# An antibody against an Arm DNA-binding domain

The covered surface spans an exposed strand, the loop after it and a neighboring helical face, mixing hydrophobic patches with charged side chains. It belongs to an Arm DNA-binding domain-containing protein from Bacteroidota, and the binder is an antibody Fv. All structures and outcomes here are computed, so real binding may differ.

Target: MKTKTSLLFYLKKPKNYQKGPVPIYLRITVESKRAEFITGRECEPGRWNAVAGRVTGAKEAVKSVNVYLGNLEQQLLDNGRDNQKQVSERRS

Starting design: VH: EVQLLESGGGLVQPGGSLRLSCAASGFFFIVFVMSWVRQAPGKGLEWVSAIFFDGDLIYYADSVKGRFTISRDNSKNTLYLQMNSLRAEDTAVYYCVKQPQLPVDEWKEDQGSWGRGTTVTVSS VL: QSVLTQPPSVSEAPGQRVTIACSGSSSDIGDYGISWYQQLPGKAPTLLIYYNNKRASGVSDRFSGSKSGTSASLAISGLQSEDEADYYCAASSGGNTRRVFGGGTKVTVL

This is the structural model for those sequences.
């Protein structure tokens, strides 16, 4: 029986946001339990594709962010079985 | 349980080099920002450097920029600090630190764990 | 490099309450949370409070944290002799990657 794990990249606007880039966050859900992590990258809200969880555009800076997000996602999928087991064991 | 074990400290002359290691276990290493924090004898805590998951984002305190290099090996759950051109003011206990996580943590991770430290002494 | 401001020392009788202030610029403290660390003599620091007011696992409810704007506070109620230690606040500048520590506060139990 496989453990359910999902990943979500999203923007988290600060309180009283007016303009400018905002941090990109990662939410990992394992068996209905969530944890959130900073990615260290930012995006203007108007450039964020929430369905894809990626920045829009063709500039090199956009490609760099999307490569970073993709690499993080891939490493989590490649290493996720051991980490998912650790999270499941902390149910208390 | 979270465990962080530093090694590689010692006595070195000014201008010398040391490489610190921190063996980590008991947590989802790759998603945490890892850092080094030092404390000179009788002094407060000084943040030294931090590194994100794949080593793509790295930050240094101005006092060590150009001399220290932080790195991580996610396959071995290990954090490193290469210290070159050491100075007397680098004398300190160096701590490996798992930085505190964001507010949503239904995993009940141990937050903000520190190792026991490893001592670096730079003296003639 | 920026340093958060803490009083250098505070003292109080056993059983009483102390508070430790921590302040800094809006860019140093911001919206991303304050942590508090206890360092017993000769020991590594340990986390007491993260994200302004959340107690770390195993930390007594005698410890509490709060934040308002660019000011944060650690309170220790029911002061005991084992609470004698140095206490540090810390923030993540810009909501991400750099850590800024306070200068530390020595708590003395009279």

HC and LC mark the antibody's heavy and light chains, each numbered sequentially; residues without a prefix are the target's. Each mutant is compared with the baseline, the best design up to then, and its edits are dropped unless it becomes the new baseline.

## The aromatic contacts

HC F28 rests on helix residues L76 and N83, and HC F52 covers I38, T39 and G40. What do HC F28P and HC F52I do together? Computed binding goes down, and the mutant cannot be placed reliably. Both edits remove a broad ring, so either could be responsible.

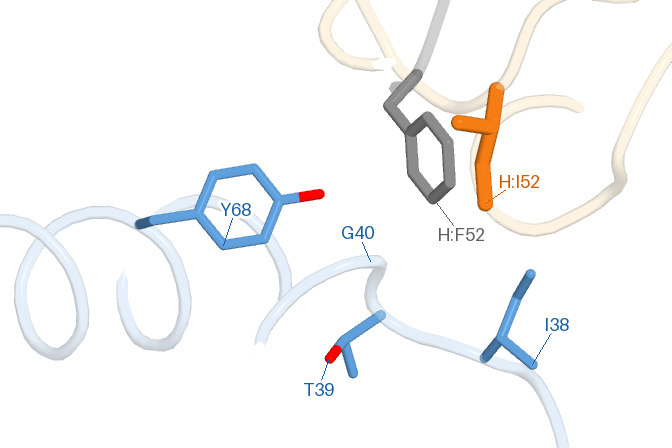
HC F52I near I38, T39, G40 and Y68, with the old side chain gray, the new one orange and target residues blue. Throughout, dashed lines are the polar contacts of just the one model drawn; a bond that most other predictions lack is treated as absent in the text.

LC Y32 lies against P23. Can methionine do its job, in LC Y32M? The calculation disfavors it and finds no dependable arrangement. A flexible chain may replace a flat ring poorly against proline.

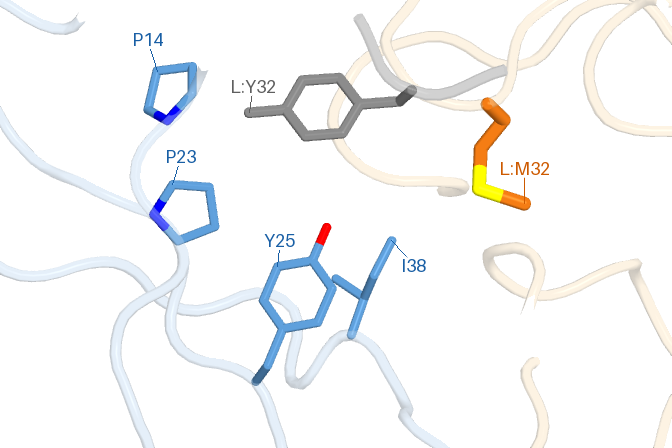
LC Y32M with P14, P23, Y25 and I38.

How does HC F28K alone affect the contact with L76 and N83? It is predicted to destabilize the complex, leaving its geometry uncertain. Lysine probably suits the leucine's hydrophobic surface less well than phenylalanine does.

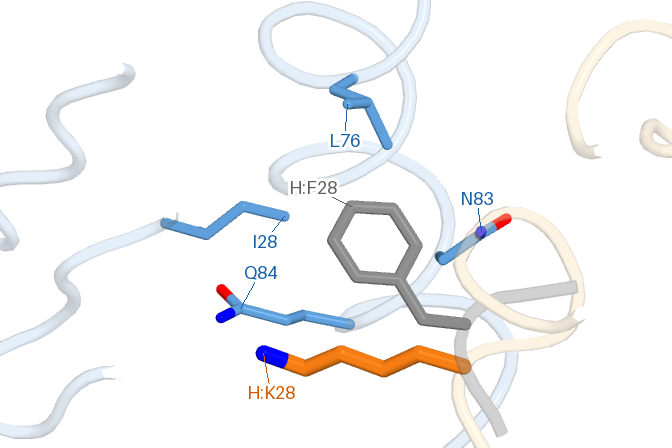
HC F28K with I28, L76, N83 and Q84.

HC F52 covers I38 through G40, HC F53 meets Y68, N71, L72 and Q75, HC V104 pairs backbones with E36, and LC R99 has no steady contact. What follows from HC F52L, HC F53H, HC V104I and LC R99Q? Computed binding falls, with no trustworthy placement. Shrinking both phenylalanines is a plausible, unisolated cause.

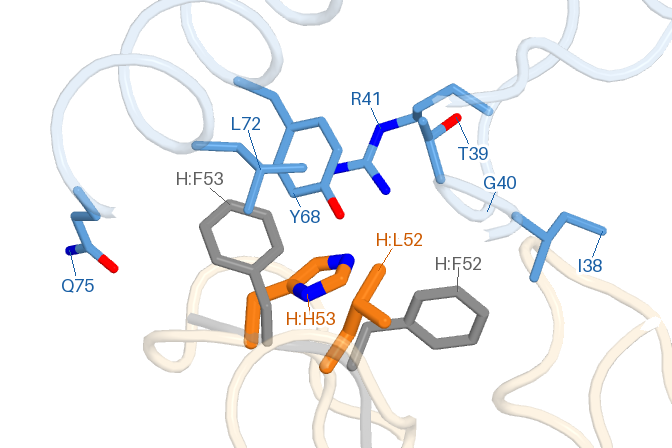
HC F53H and HC F52L with I38, T39, G40, Y68, L72 and Q75.

## Along the exposed strand

HC P103, in CDR-H3, only grazes K12. What happens with HC P103D? The calculation disfavors the edit and cannot settle the complex. The new carboxylate may sit too near the like charge of E36.

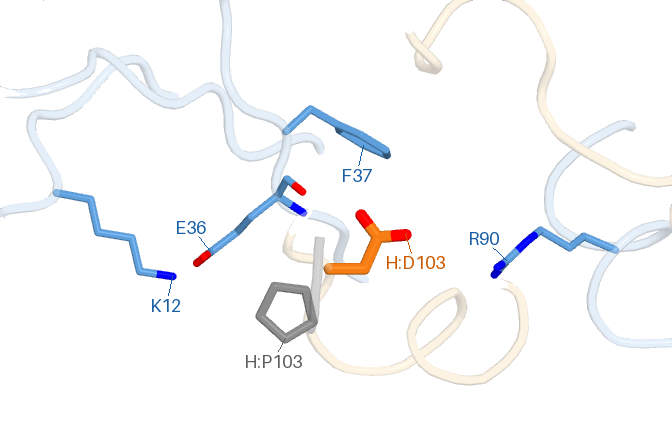
HC P103D with K12, E36, F37 and R90.

HC F53 lies along the helix from Y68 to Q75, while HC L102 touches E36 and F37. How do HC F53N and HC L102Y fare? They are predicted to destabilize the complex, whose arrangement becomes unclear. Asparagine may cover the helix poorly, or tyrosine may crowd the strand.

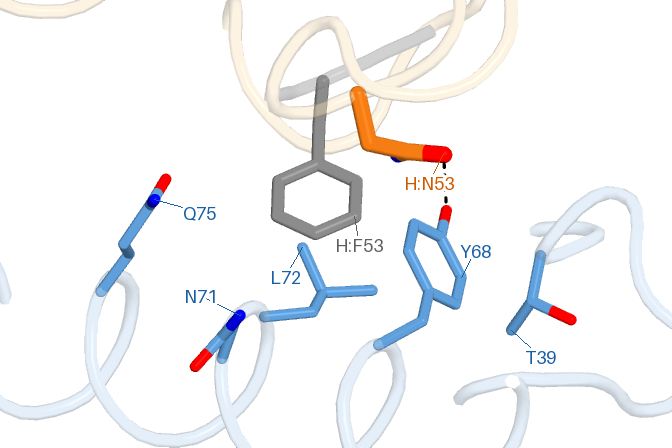
HC F53N with Y68, N71, L72 and Q75.

HC D54 brushes Y68, N71 and Q75; HC E106 touches K33 and holds R34 through hydrogen bonds and a salt bridge. What of HC D54E with HC E106G? Computed binding drops, and no reliable placement emerges. Glycine cannot form that salt bridge, making it the likelier culprit.

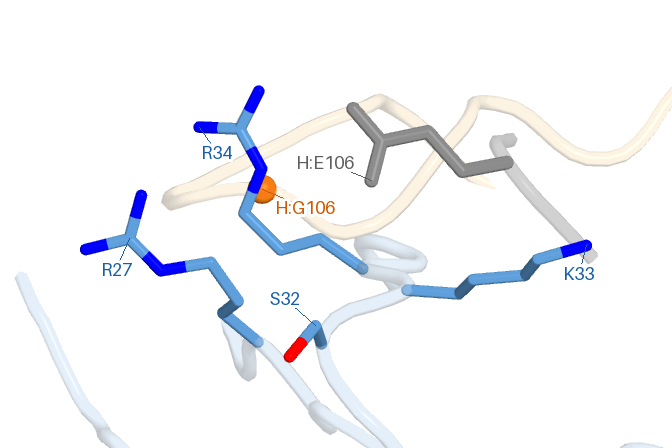
HC E106G, laid onto the earlier design's pose, with S32, K33 and R34.

Back at the proline that skims K12, what does HC P103V do? Computed binding goes up, and this mutant becomes the baseline. Valine contacts Y25 and E36 and forms a backbone hydrogen bond with E36, while LC Y32 gains I38. Proline lacks a backbone NH, so replacing it may ease strand pairing. Aspartate has that NH too, suggesting that an uncharged side chain also matters.

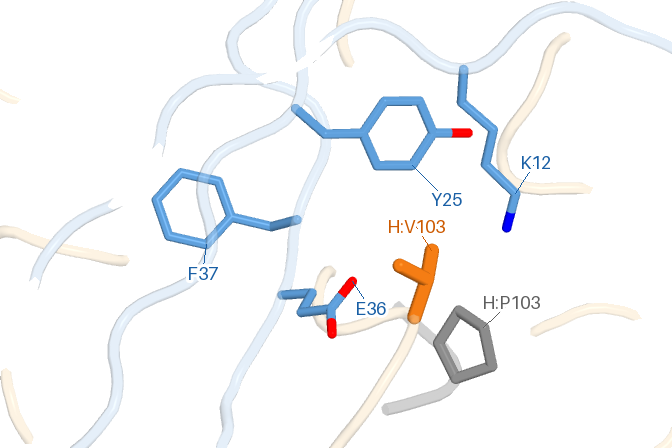
HC P103V with K12, Y25, E36 and F37.

HC V104 pairs with E36, and LC Y32 now leans on I38 and hydrogen-bonds to its backbone. Where do HC V104D and LC Y32K lead? The pair is disfavored by the calculation, with no dependable structure. Either an acid beside E36 or the missing tyrosine ring could explain it.

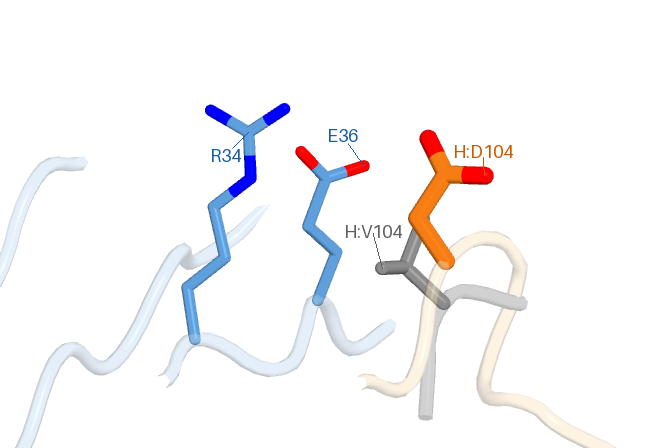
HC V104D with R34 and E36.

## CDR-H1 and the helical face

HC V31 touches I28 and F37, LC G95 grazes G40, and neither HC F32 nor LC G94 now makes steady contact. What results from HC V31P, HC F32N, LC G94D and LC G95R? The set is predicted to stabilize the complex and forms the new baseline. HC P31 keeps both contacts and adds L76, HC I30 gains N79, and LC R95 makes a salt bridge with E42. HC N32 only brushes F37, and LC D94 stays free. The charge pair and a stiffer CDR-H1 may both help, though no edit is isolated.

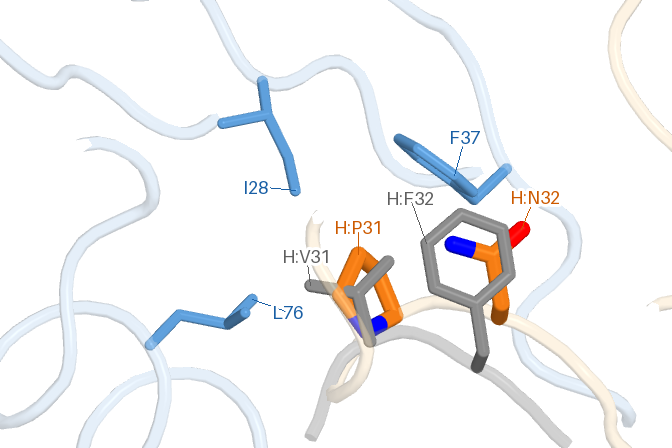
HC V31P and HC F32N with I28, F37 and L76.

HC F28 now spans L76, N79, G80, R81 and Q84, while HC P31 meets I28, F37 and L76. What is the effect of HC F28M with HC P31I? Computed binding declines. Methionine reaches only N83, and isoleucine touches F37 and L72. HC I30 loses L76 and N79, and framework residue HC N74 loses its hydrogen bond to Q75, suggesting that the loop sits differently on the helix.

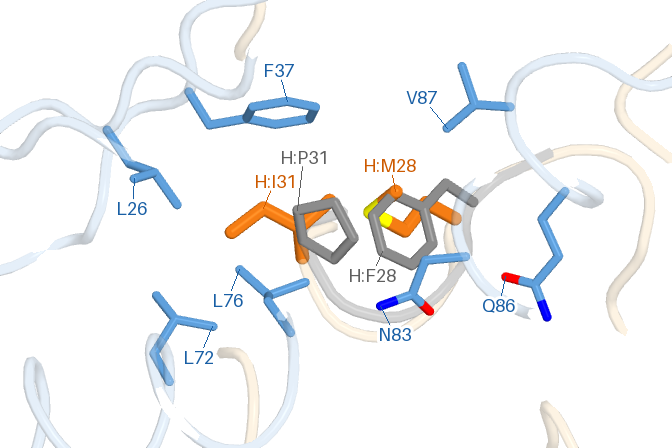
HC F28M and HC P31I with F37, L72, L76 and N83.

HC I30 rests on Q75, L76 and N79, HC N32 skims F37, HC F52 covers T39 and G40, and LC R95 pairs with E42. How does the complex respond to HC I30Y, HC N32M, HC F52Y and LC R95I? Computed binding falls sharply, and the placement becomes unreliable. Isoleucine cannot keep the salt bridge, and either tyrosine might crowd its site.

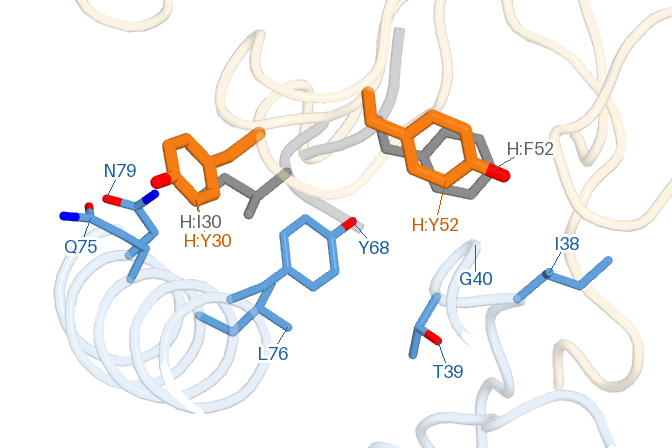
HC I30Y and HC F52Y with T39, G40, Q75, L76 and N79.

What does HC I30Y do by itself, where isoleucine meets Q75, L76 and N79? It is strongly disfavored by the calculation, again without a settled structure. This edit alone suffices for a large predicted loss, perhaps because a long, rigid ring fits the helix poorly.

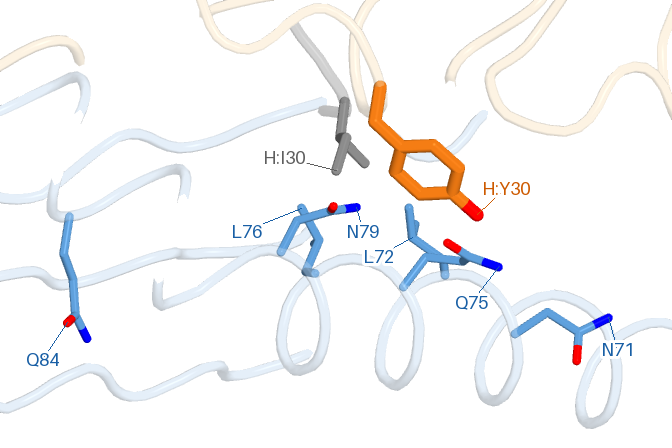
HC I30Y with Q75, L76 and N79.

## Around CDR-H2

HC F52 lies over T39 and G40. What if its side chain is removed by HC F52G? The edit is predicted to destabilize the complex. Glycine makes no steady contact and the antibody shifts: HC F28 trades L76 for V30, A35 and F37, HC P31 leaves I28, and HC L57 leaves Y68. The ring apparently helps position the whole binder.

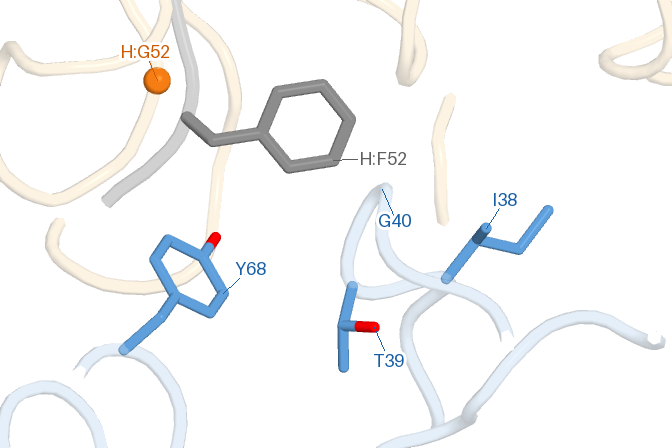
HC F52G with I38, T39, G40 and Y68.

HC D54 brushes N71 and Q75, HC D56 touches Y68, LC Y32 meets I38, and LC T97 has no steady partner. What comes of HC D54S, HC D56G, LC Y32K and LC T97I? Computed binding goes down. Of the new residues, only HC G56 even grazes the target, at R41. The antibody moves, and although LC R95 gains a hydrogen bond to the P21 backbone, HC V104 loses its pairing with E36 and HC L102 leaves F37. Losing the supports at Y68 and I38 may allow this slide.

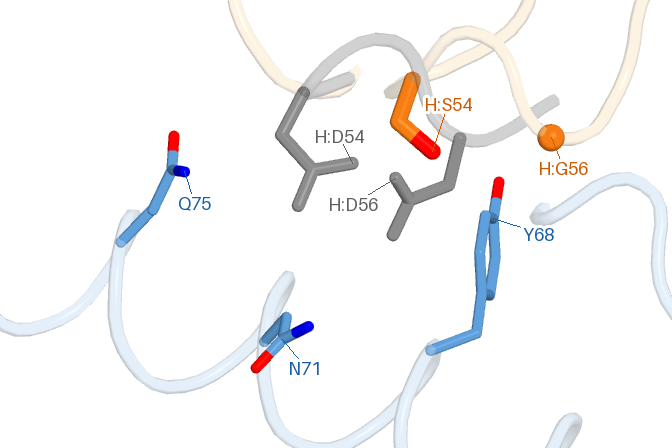
HC D56G and HC D54S with Y68, N71 and Q75.

Neither HC G55 nor LC I34 steadily touches the target. What do HC G55N and LC I34V change? The calculation favors the pair, which becomes the baseline. Both new residues remain out of contact, while HC F28 gives up Q84 and gains a backbone hydrogen bond to Q86. The contacts offer no direct explanation; altered loop shape is one possibility.

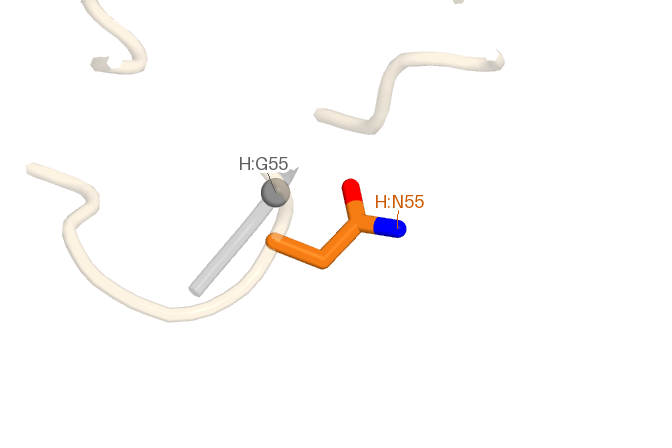
HC G55N, with no target residue close enough to be drawn.

## CDR-H3 and its neighbors

HC F28 now touches I28 and N83 and bonds to Q86, HC I30 meets Q75, L76 and N79, HC L102 touches E36 and F37, and HC E106 holds K33 and R34. How do HC F28L, HC I30W, HC L102H and HC E106N fare? Computed binding drops steeply. Tryptophan adds L26, I28 and a hydrogen bond to N83, and histidine pairs backbones with E36. However, leucine loses I28, histidine loses F37, asparagine keeps only K33, and HC G26 loses its hydrogen bond to R90. The lost R34 salt bridge and another bulky ring at HC 30 may outweigh the gains.

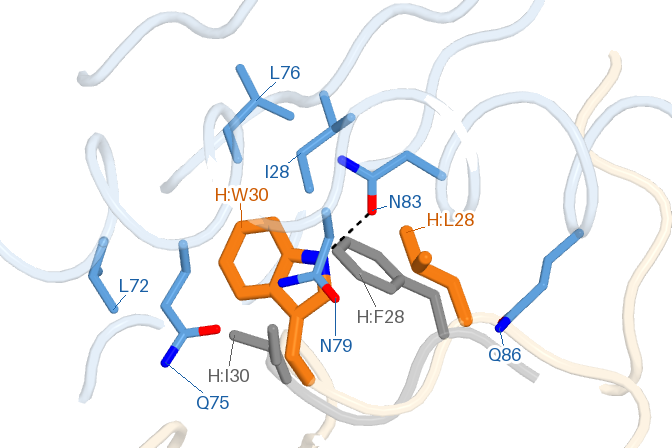
HC I30W and HC F28L with I28, Q75, L76, N79, N83 and Q86.

HC V104 pairs with E36, and LC G33 has no steady contact. What about HC V104K with LC G33Y? Computed binding is essentially unchanged, so the baseline stays. Lysine only skims R34, A35 and E36, and tyrosine finds no partner. HC L102 moves from F37 to I38, displacing the contact HC Q101 had there, while HC V103 gains E36. These exchanges may roughly cancel.

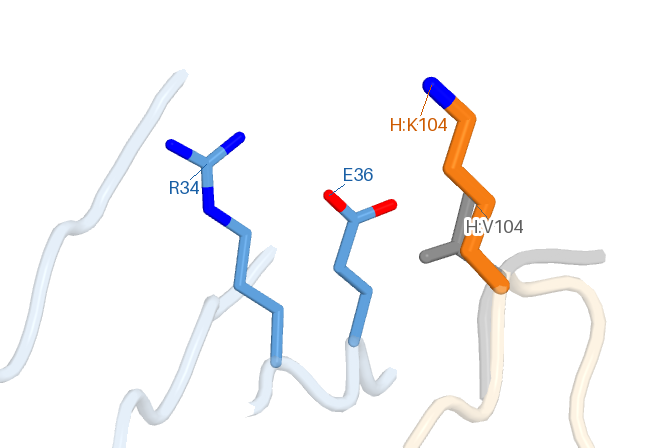
HC V104K with R34 and E36.

## What this surface wants

The best design carries HC V31P, HC F32N, HC G55N, HC P103V, LC I34V, LC G94D and LC G95R. Its predicted binding is far better than the starting design's, with moderate confidence in the modelled interface.

Final design: VH: EVQLLESGGGLVQPGGSLRLSCAASGFFFIPNVMSWVRQAPGKGLEWVSAIFFDNDLIYYADSVKGRFTISRDNSKNTLYLQMNSLRAEDTAVYYCVKQPQLVVDEWKEDQGSWGRGTTVTVSS VL: QSVLTQPPSVSEAPGQRVTIACSGSSSDIGDYGVSWYQQLPGKAPTLLIYYNNKRASGVSDRFSGSKSGTSASLAISGLQSEDEADYYCAASSDRNTRRVFGGGTKVTVL

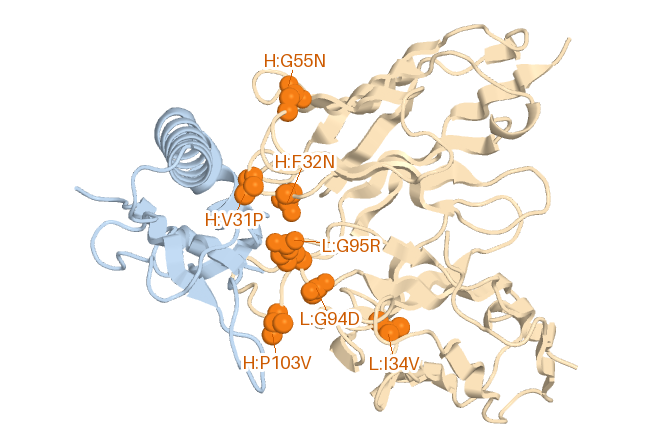
The final complex, target pale blue and binder pale orange, with side chains that differ from the start as orange spheres.

Along the strand, the predictions favor CDR-H3 backbone pairing with R34 and E36, an acid at HC 106 for R34, and valine at HC 103. HC W107, never edited, covers the hydrophobic patch of I28, V30, A35, F37 and V87, and HC E109 pairs with R90.

On the helical face and adjoining loop, they favor phenylalanines at HC 28, HC 52 and HC 53, and a compact isoleucine at HC 30. Tyrosine suits LC 32, near Y25 and I38. HC P31 against F37 and LC R95 opposite E42 belong to a favored set, without individual proof.

The predictions argue against bulky aromatics at HC 30, acids beside E36, and stripping away the rings that seem to position the antibody.